The target is a DUF2383 domain-containing protein from Ruminococcus.

Target sequence: MTSQEQHVLDEFYKNAVMGADATSTILPKADHPDLRQELCKQLEFYQSRKEEIRSQMQQAHVQPVQQSDMAKFWANANIQLHCLGGASANEIAKLMLKGTNTGVVQLTEVLHNSPDISDQLKRQGKAFVRHEEAYMERLKAYL

Starting nanobody, numbered sequentially along the chain: QVQLQESGGGLVQPGGSLRLSCAASGTIDSFIAAGWYRQAPGKERELVASIFLRGLTEYAESVEGRFTISRDNVKNTLYLQMNSLKPEDTAMYYCRDRLYESWGQGTQVTVSS

Folding the sequences together gives this model.
Amino acid sequence: MTSQEQHVLDEFYKNAVMGADATSTILPKADHPDLRQELCKQLEFYQSRKEEIRSQMQQAHVQPVQQSDMAKFWANANIQLHCLGGASANEIAKLMLKGTNTGVVQLTEVLHNSPDISDQLKRQGKAFVRHEEAYMERLKAYL
Amino acid sequence: QVQLQESGGGLVQPGGSLRLSCAASGTIDSFIAAGWYRQAPGKERELVASIFLRGLTEYAESVEGRFTISRDNVKNTLYLQMNSLKPEDTAMYYCRDRLYESWGQGTQVTVSS
């Protein structure tokens, strides 16, 4: 694995981690059942991407970029401890669109700046972006 | 019922530092999208700093590089670290939760030579 490929996988992993953390944090606040279902599906997507990328790094004998232990602890404790506060579906959608778009920009930039990576990594990154764009389109229904 | 409480304001000399805190309670049990605003006498309330999901932060141009917004969701507290304070930073500072559209009562910051 080249150093450029390692950087790309690091960026994919960070994006998936941040997406999972954001989604799991906001999920208990969603009262709208269709939106909550969408958020659950998206959380599963990010968790699956995290596991996929971690496996790729382990096979290449590379360690993924780590978040602080406190951030991991907080995310887990927050999900279990918080009661539902009814935030509007409109505000949740706005926040998730803003955050997801930030992730799309970051993924797109890393792909453009990394032309010498394997075709498999290019396809993986593009599929990640396409999924996020489709998710953003579905979120617009709540604006 | 009061859900946001600011503290940490005071009188400081130019070039000094202050750290504002905003404690949340009740319905606001974590800061997901939040910000600090300020209002100087005779002026409209203006955005100073915002924090969003994925650690995204935004700053007013007048404070960028000098102020840092952060949050600690274990302590349920929003912070504003203010460095290199100037007299034009004198204002009442308000904490706002954007998810529930709630405001605190404000804390006064006065920067005088």
């Amino acid at each position: 694995m080249t150093s450029q490929e390692q950087h790309v996988l690091d960026e994919f992993y960070k994006n998936a981690v941040m997406g999972a953390d954001a989604t799991s944090t906001i999920l208990p606040k969603a009262d709208h059942p269709d939106l909550r279902q969408e958020l659950c599906k998206q959380l599963e997507f990010y968790q699956s991407r995290k596991e996929e990328i971690r496996s790729q790094m382990q096979q290449a004998h590379v360690q993924p970029v780590q978040q602080s232990d406190m951030a991991k602890f907080w995310a887990n404790a927050n999900i279990q401890l918080h009661c539902l506060g009814g935030a509007s579906a409109n505000e949740i959608a706005k926040l998730m669109l803003k955050g997801t778009n930030t992730g799309v920009v970051q993924l797109t930039e890393v792909l453009h700046n990394s032309p010498d990576i394997s075709d498999q990594l290019k396809r993986q990154g593009k599929a990640f972006v396409r999924h996020e764009e489709a998710y953003m389109e579905r979120l617009k229904a709540y604006l | 019922q009061v859900q946001l409480q600011e503290s940490g304001g005071g009188l400081v000399q130019p070039g000094g530092s202050l750290r504002l805190s905003c404690a949340a309670s009740g319905t606001i049990d974590s800061f997901i999208a939040a910000g600090w605003y300020r209002q100087a006498p005779g002026k409209e309330r203006e955005l100073v700093a915002s924090i969003f999901l994925r650690g995204l932060t935004e700053y007013a141009e007048s404070v960028e590089g000098r102020f840092t917004i952060s949050r600690d969701n274990v302590k349920n507290t929003l912070y504003l670290q203010m460095n290199s304070l100037k007299p034009e930073d004198t204002a009442m500072y308000y904490c706002r939760d954007r998810l529930y559209e709630s405001w605190g009562q404000g804390t006064q910051v006065t920067v005088s030579s």

All structures and binding outcomes here are computed, and none is measured.

The first variant combines p.Asp29Tyr, p.Phe52Tyr and p.Leu56Asp in the binder. Asp29 forms a salt bridge with target Lys29 and contacts target His82, while Phe52 and Leu56 rest against target Lys98. After these substitutions, the binder is predicted to hold on more loosely than the starting design, which remains the baseline. No reliable pose emerges to assign blame.

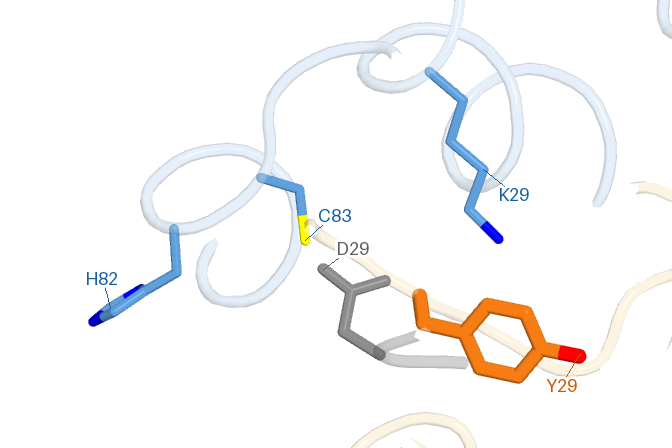
The site of p.Asp29Tyr, with the old side chain gray, the new one orange, and target Lys29, His82 and Cys83 blue. In every panel, a dashed line is a polar contact in that particular model; the text follows the consensus of the predictions, so the two can differ.

In CDR2, p.Arg54Trp replaces an arginine that pairs with target Glu132, touches target Met18, and hydrogen-bonds to the target's Tyr46 and Gly99 backbone. The thing to know about this substitution is that it weakens the predicted interaction. The geometry is uncertain, but tryptophan cannot supply the salt bridge.

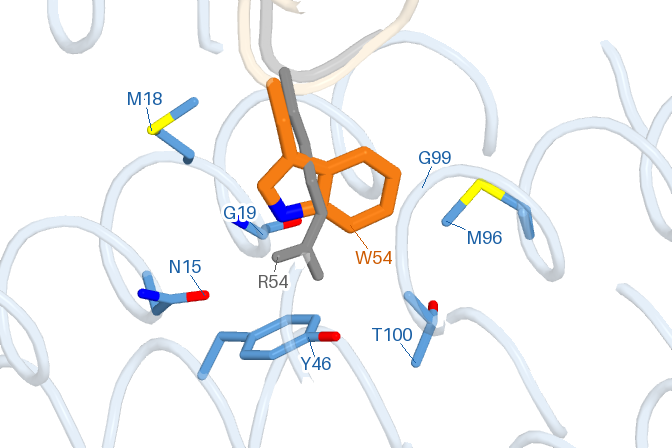
Binder p.Arg54Trp beside target Met18, Tyr46 and Gly99.

Next, p.Phe52Lys, p.Arg54Ser and p.Leu99Asp change that arginine, the phenylalanine on target Lys98, and a CDR3 leucine against target Lys29 and Ala87. Modelling places this variant far below the baseline. There is no dependable structure, though losing both charge pairing and hydrophobic contact is a plausible cause.

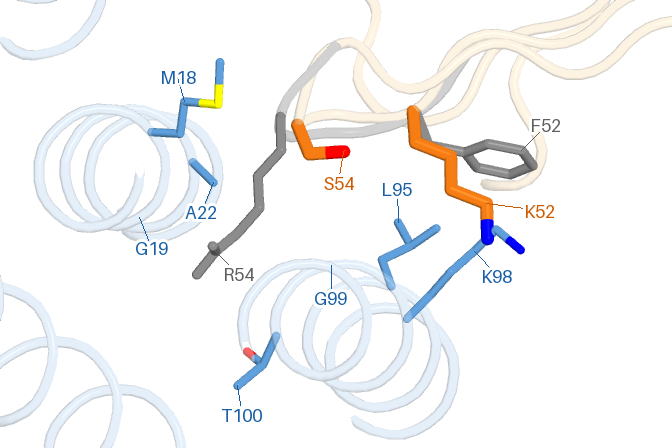
Binder p.Arg54Ser and p.Phe52Lys laid onto the baseline pose, near target Met18, Leu95 and Lys98.

In CDR3, p.Glu101Thr removes a negative charge lying near target Glu91. This renders the binder less sticky in the model. Relieving repulsion would ordinarily help, so the contacts do not explain the result.

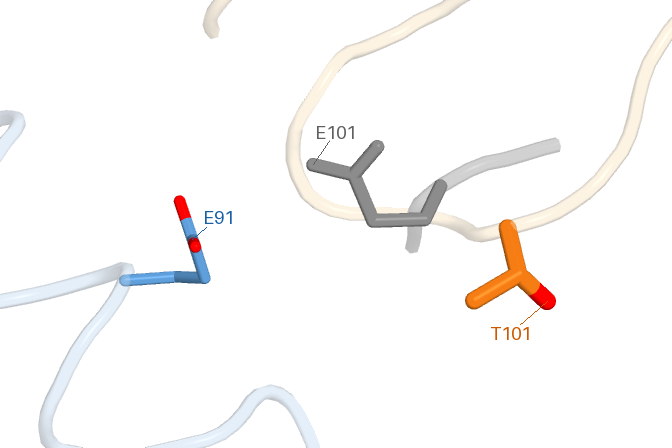
Binder p.Glu101Thr laid onto the baseline pose, near target Glu91.

With p.Arg54Leu, the partner of target Glu132 becomes a neutral, branched residue. The binder is predicted to be far less potent at binding. Its placement is unresolved, but the loss of arginine's polar bonds again offers a reason.

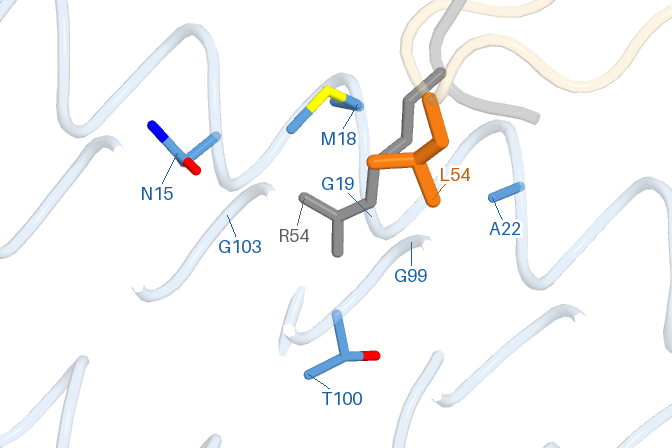
Binder p.Arg54Leu among target Asn15, Met18 and Gly99.

Next door, p.Leu53Ile reshapes a side chain touching target Ala22. For predicted binding, this is detrimental. Branching closer to the backbone may fit poorly, although no trustworthy pose confirms it.

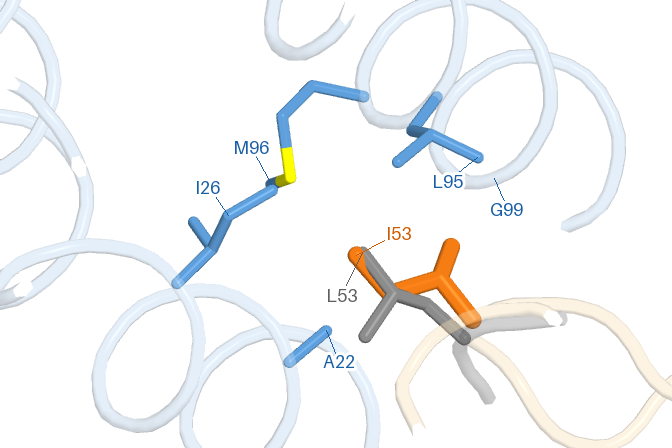
Binder p.Leu53Ile near target Ala22, Leu95 and Met96.

The substitution p.Leu56Phe enlarges a CDR2 residue lying against target Lys98. Afterward, the modelled grip is looser than the baseline's. The ring cannot be placed with confidence, leaving the cause open.

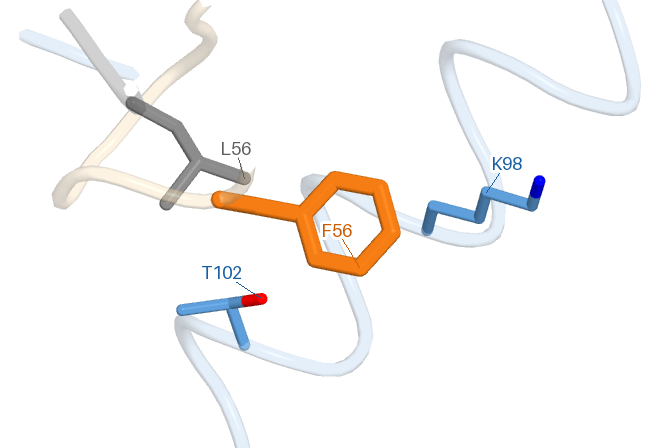
Binder p.Leu56Phe beside target Lys98 and Thr102.

With p.Leu53Trp, the leucine on target Ala22 becomes a large aromatic. This strengthens the predicted interaction and becomes the baseline. Trp53 lies against the target's Gly19, Ala22, Met96, Gly99 and Thr100 and hydrogen-bonds to its Leu95 backbone. The small glycines and alanine probably leave a hollow between helices that suits a broad ring.

The pose also shifts. Binder Ile32 gains target Ala22, binder Phe52 gains target Leu95, and binder Arg54 bonds to the target's Asn15 backbone while releasing its Tyr46. Binder Asp29 and Ile32 both leave target Lys29.

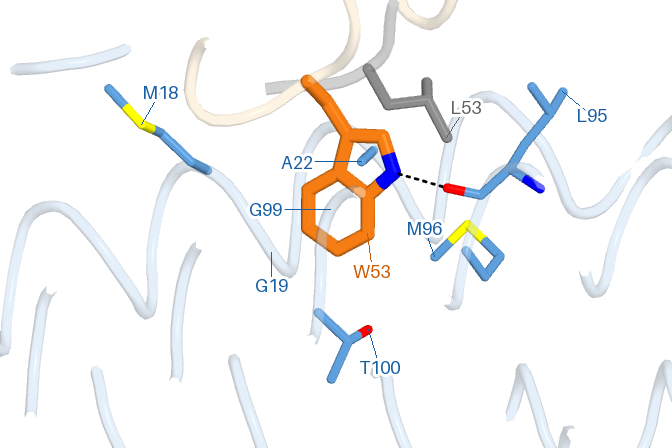
Binder p.Leu53Trp among target Gly19, Ala22, Leu95, Met96 and Gly99.

In CDR1, p.Asp29Pro replaces an aspartate whose backbone now hydrogen-bonds to target Lys72. The calculation places it above the baseline, and it is carried forward. Pro29 nestles against target Thr25 and Trp74. With the salt bridge already gone, a compact nonpolar ring likely suits this spot better and may steady the loop.

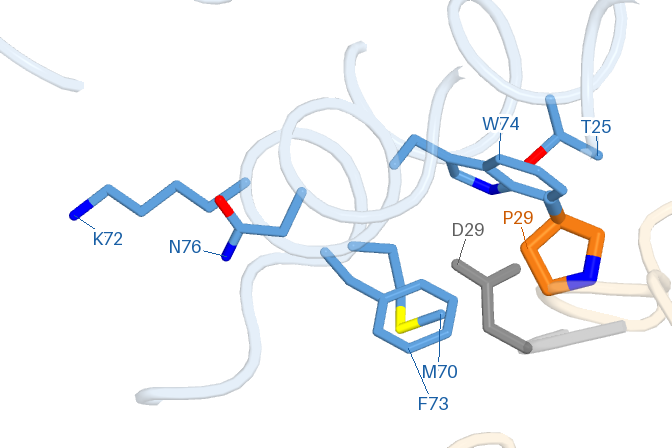
Binder p.Asp29Pro near target Thr25, Lys72 and Trp74.

Alone, p.Phe52Tyr adds a hydroxyl to the ring touching target Leu95 and Lys98. The modelled binder is about as sticky as before, and the baseline stays. Tyrosine keeps the same neighbours, suggesting that the ring does the work.

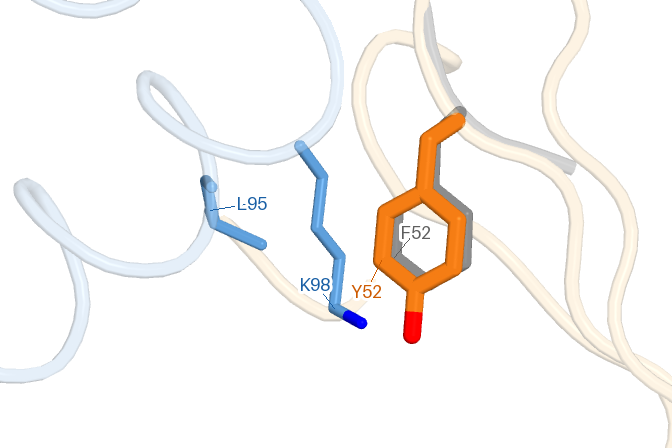
Binder p.Phe52Tyr against target Leu95 and Lys98.

Another variant joins p.Phe52Tyr with p.Ile32Val and p.Arg98Gln. Binder Ile32 contacts target Ala22, Thr25 and Ile26, while binder Arg98 forms a salt bridge with target Glu91. Together they make the binder more potent in predicted binding, and all three enter the baseline.

Val32 keeps its neighbours and adds target Leu95, which binder Ala33 releases. Tyr52 sits as before, and Gln98 has no lasting contact. Binder Ser30 and Tyr100 gain hydrogen bonds with target Thr25, and Tyr100 also meets target Lys29. The loops may be seating better, but no single substitution can take the credit.

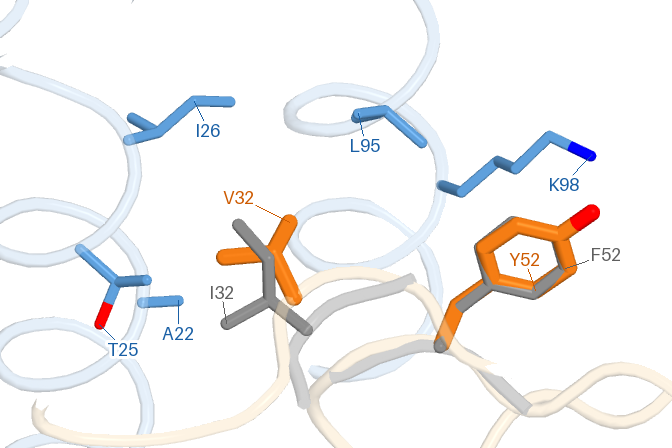
Binder p.Ile32Val and p.Phe52Tyr with target Ala22, Thr25, Ile26, Leu95 and Lys98.

In CDR3, p.Tyr100Val replaces a residue that bonds to the target's Thr25 backbone and leans on its Lys29 and Leu84. The computed effect on binding is detrimental. Valine makes no persistent contact, probably for lack of reach, and binder Pro29 loses target Trp74.

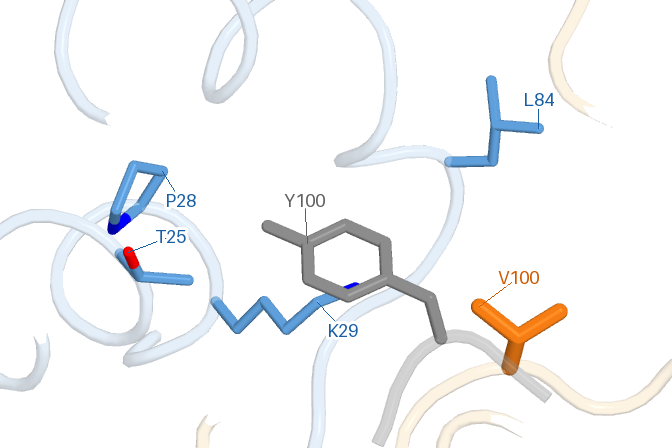
Binder p.Tyr100Val near target Thr25, Lys29 and Leu84.

Next come p.Pro29Ser, p.Ser30Gly and p.Arg54Leu. Binder Pro29 touches target Thr25, Met70 and Trp74, and the Ser30 backbone bonds to that threonine. Binder Arg54 links to target Asn15, Gly99, Gln106 and Glu132. After these substitutions, the predicted hold is far looser. Ser29 and Gly30 only graze the target. Leu54 still packs, but lacks the salt bridge and side-chain hydrogen bonds, a likely contributor given its earlier result alone.

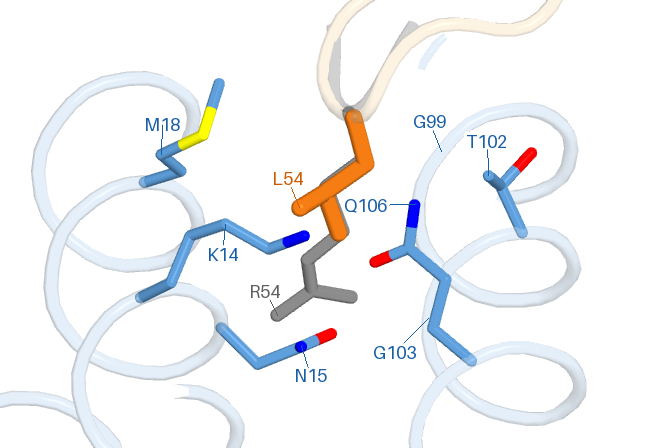
Binder p.Arg54Leu among target Lys14, Asn15, Met18 and Gln106.

The substitution p.Leu99Phe enlarges the leucine now resting on target Ile26 and Lys29. Modelling puts it roughly level with the baseline, and it is not kept. Phe99 additionally reaches target Ala87, Ile92 and Leu95, but binder Tyr52 loses that leucine, so the changes may offset each other.

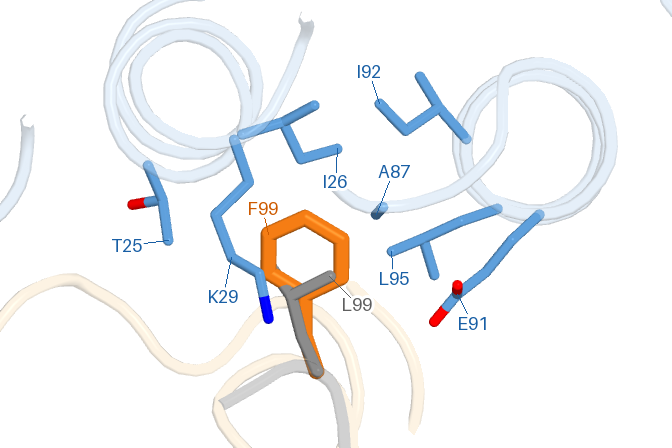
Binder p.Leu99Phe with target Ile26, Lys29, Ala87, Ile92 and Leu95.

Combining p.Ile28Asn, p.Pro29Ser and p.Arg54His alters two CDR1 residues on target Thr25, plus the arginine paired with target Glu132. The binder comes out far less sticky in the prediction, with no settled pose. Histidine, shorter and mostly neutral, probably cannot stand in for arginine, though the CDR1 changes may also matter.

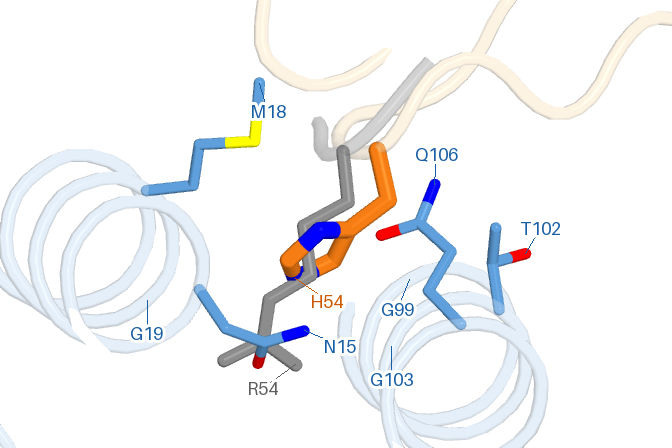
Binder p.Arg54His near target Asn15, Met18 and Gly99.

Another variant carries p.Thr27Ser, p.Leu56Ile and p.Tyr100Phe. The original residues respectively brush target Trp74, lie on target Lys98, and bond to the target's Thr25 backbone. This set makes the binder far less potent in computed binding. Ser27 gains a backbone hydrogen bond to target Gln80, and Ile56 adds target Thr102. However, Phe100 lacks the bonding hydroxyl, and binder Ser30 also loses its bond to target Thr25. Those losses may outweigh the gains, but none is isolated.

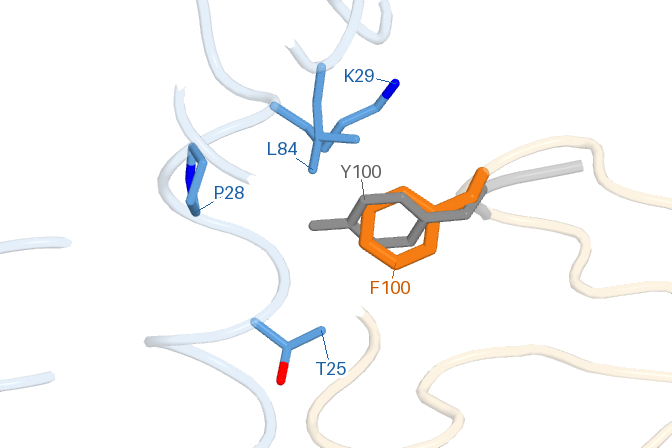
Binder p.Tyr100Phe beside target Thr25, Pro28, Lys29 and Leu84.

By itself, p.Ser30Gly strips the side chain from a residue whose backbone bonds to target Thr25. For predicted binding it is about neutral, so serine stays. Glycine only skims target Asp21, Thr25, Met70 and Trp74, while binder Leu99 picks up that threonine. The hydrogen bond appears dispensable.

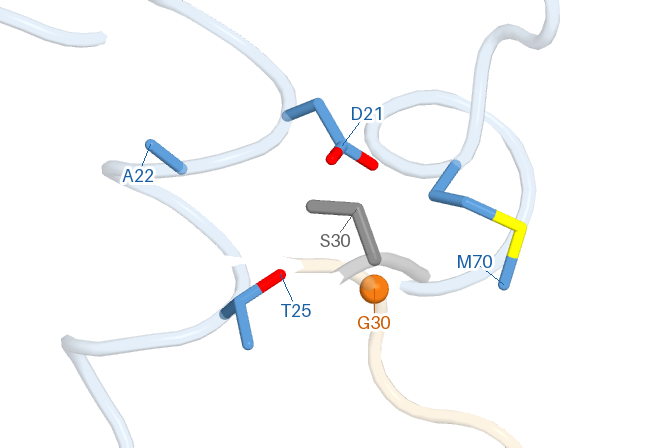
Binder p.Ser30Gly near target Asp21, Thr25 and Met70.

With p.Phe31Leu, the change falls on a CDR1 residue lacking stable target contact. The binder is expected to hold on about as tightly as the baseline, which is retained. Leucine also stays clear of the target, probably explaining the tolerance.

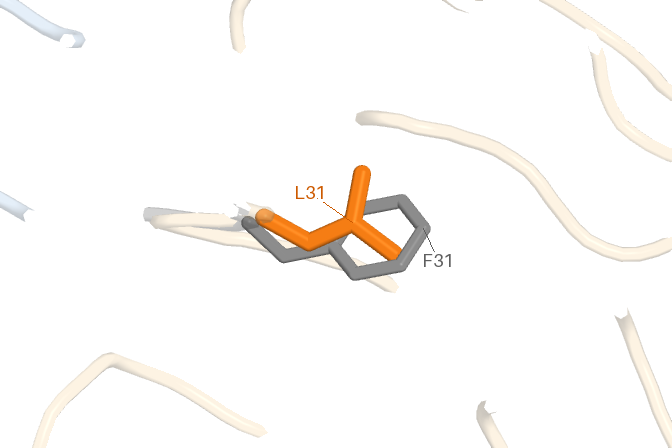
Binder p.Phe31Leu, with no target residue close enough to draw.

The best design carries p.Asp29Pro, p.Ile32Val, p.Phe52Tyr, p.Leu53Trp and p.Arg98Gln. It is predicted to bind far better than the start, with a confidently modelled interface.

Final sequence: QVQLQESGGGLVQPGGSLRLSCAASGTIPSFVAAGWYRQAPGKERELVASIYWRGLTEYAESVEGRFTISRDNVKNTLYLQMNSLKPEDTAMYYCRDQLYESWGQGTQVTVSS

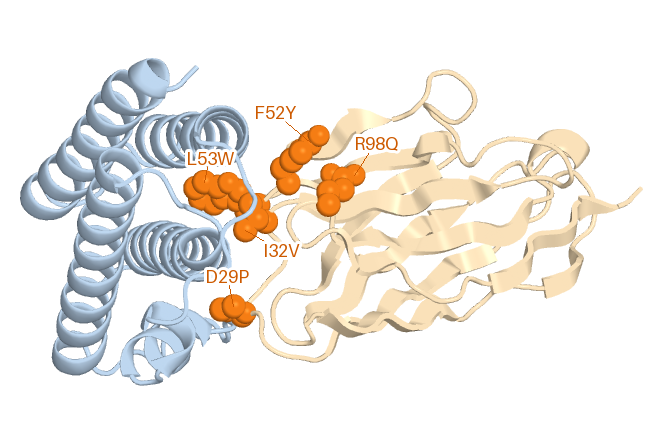
The whole final complex, with the target pale blue, the binder pale orange, and side chains that differ from the start as orange spheres.

For this target, the predictions favor a binder anchored through CDR2, with tryptophan at 53 against the small helical residues and arginine at 54 pairing with target Glu132. Around target Lys98, they support phenylalanine or tyrosine at binder position 52 and leucine at 56, alongside an untested salt bridge from binder Glu58. Near target Thr25, they favor proline at binder position 29 and tyrosine at 100, with valine at 32 supported only in combination. Binder positions 30, 31 and 99 tolerate glycine, leucine and phenylalanine respectively, without gain.

Above all, the predictions argue against replacing binder Arg54. They also disfavor isoleucine at 53, phenylalanine at 56, valine at 100 and, at least in the starting design, threonine at 101.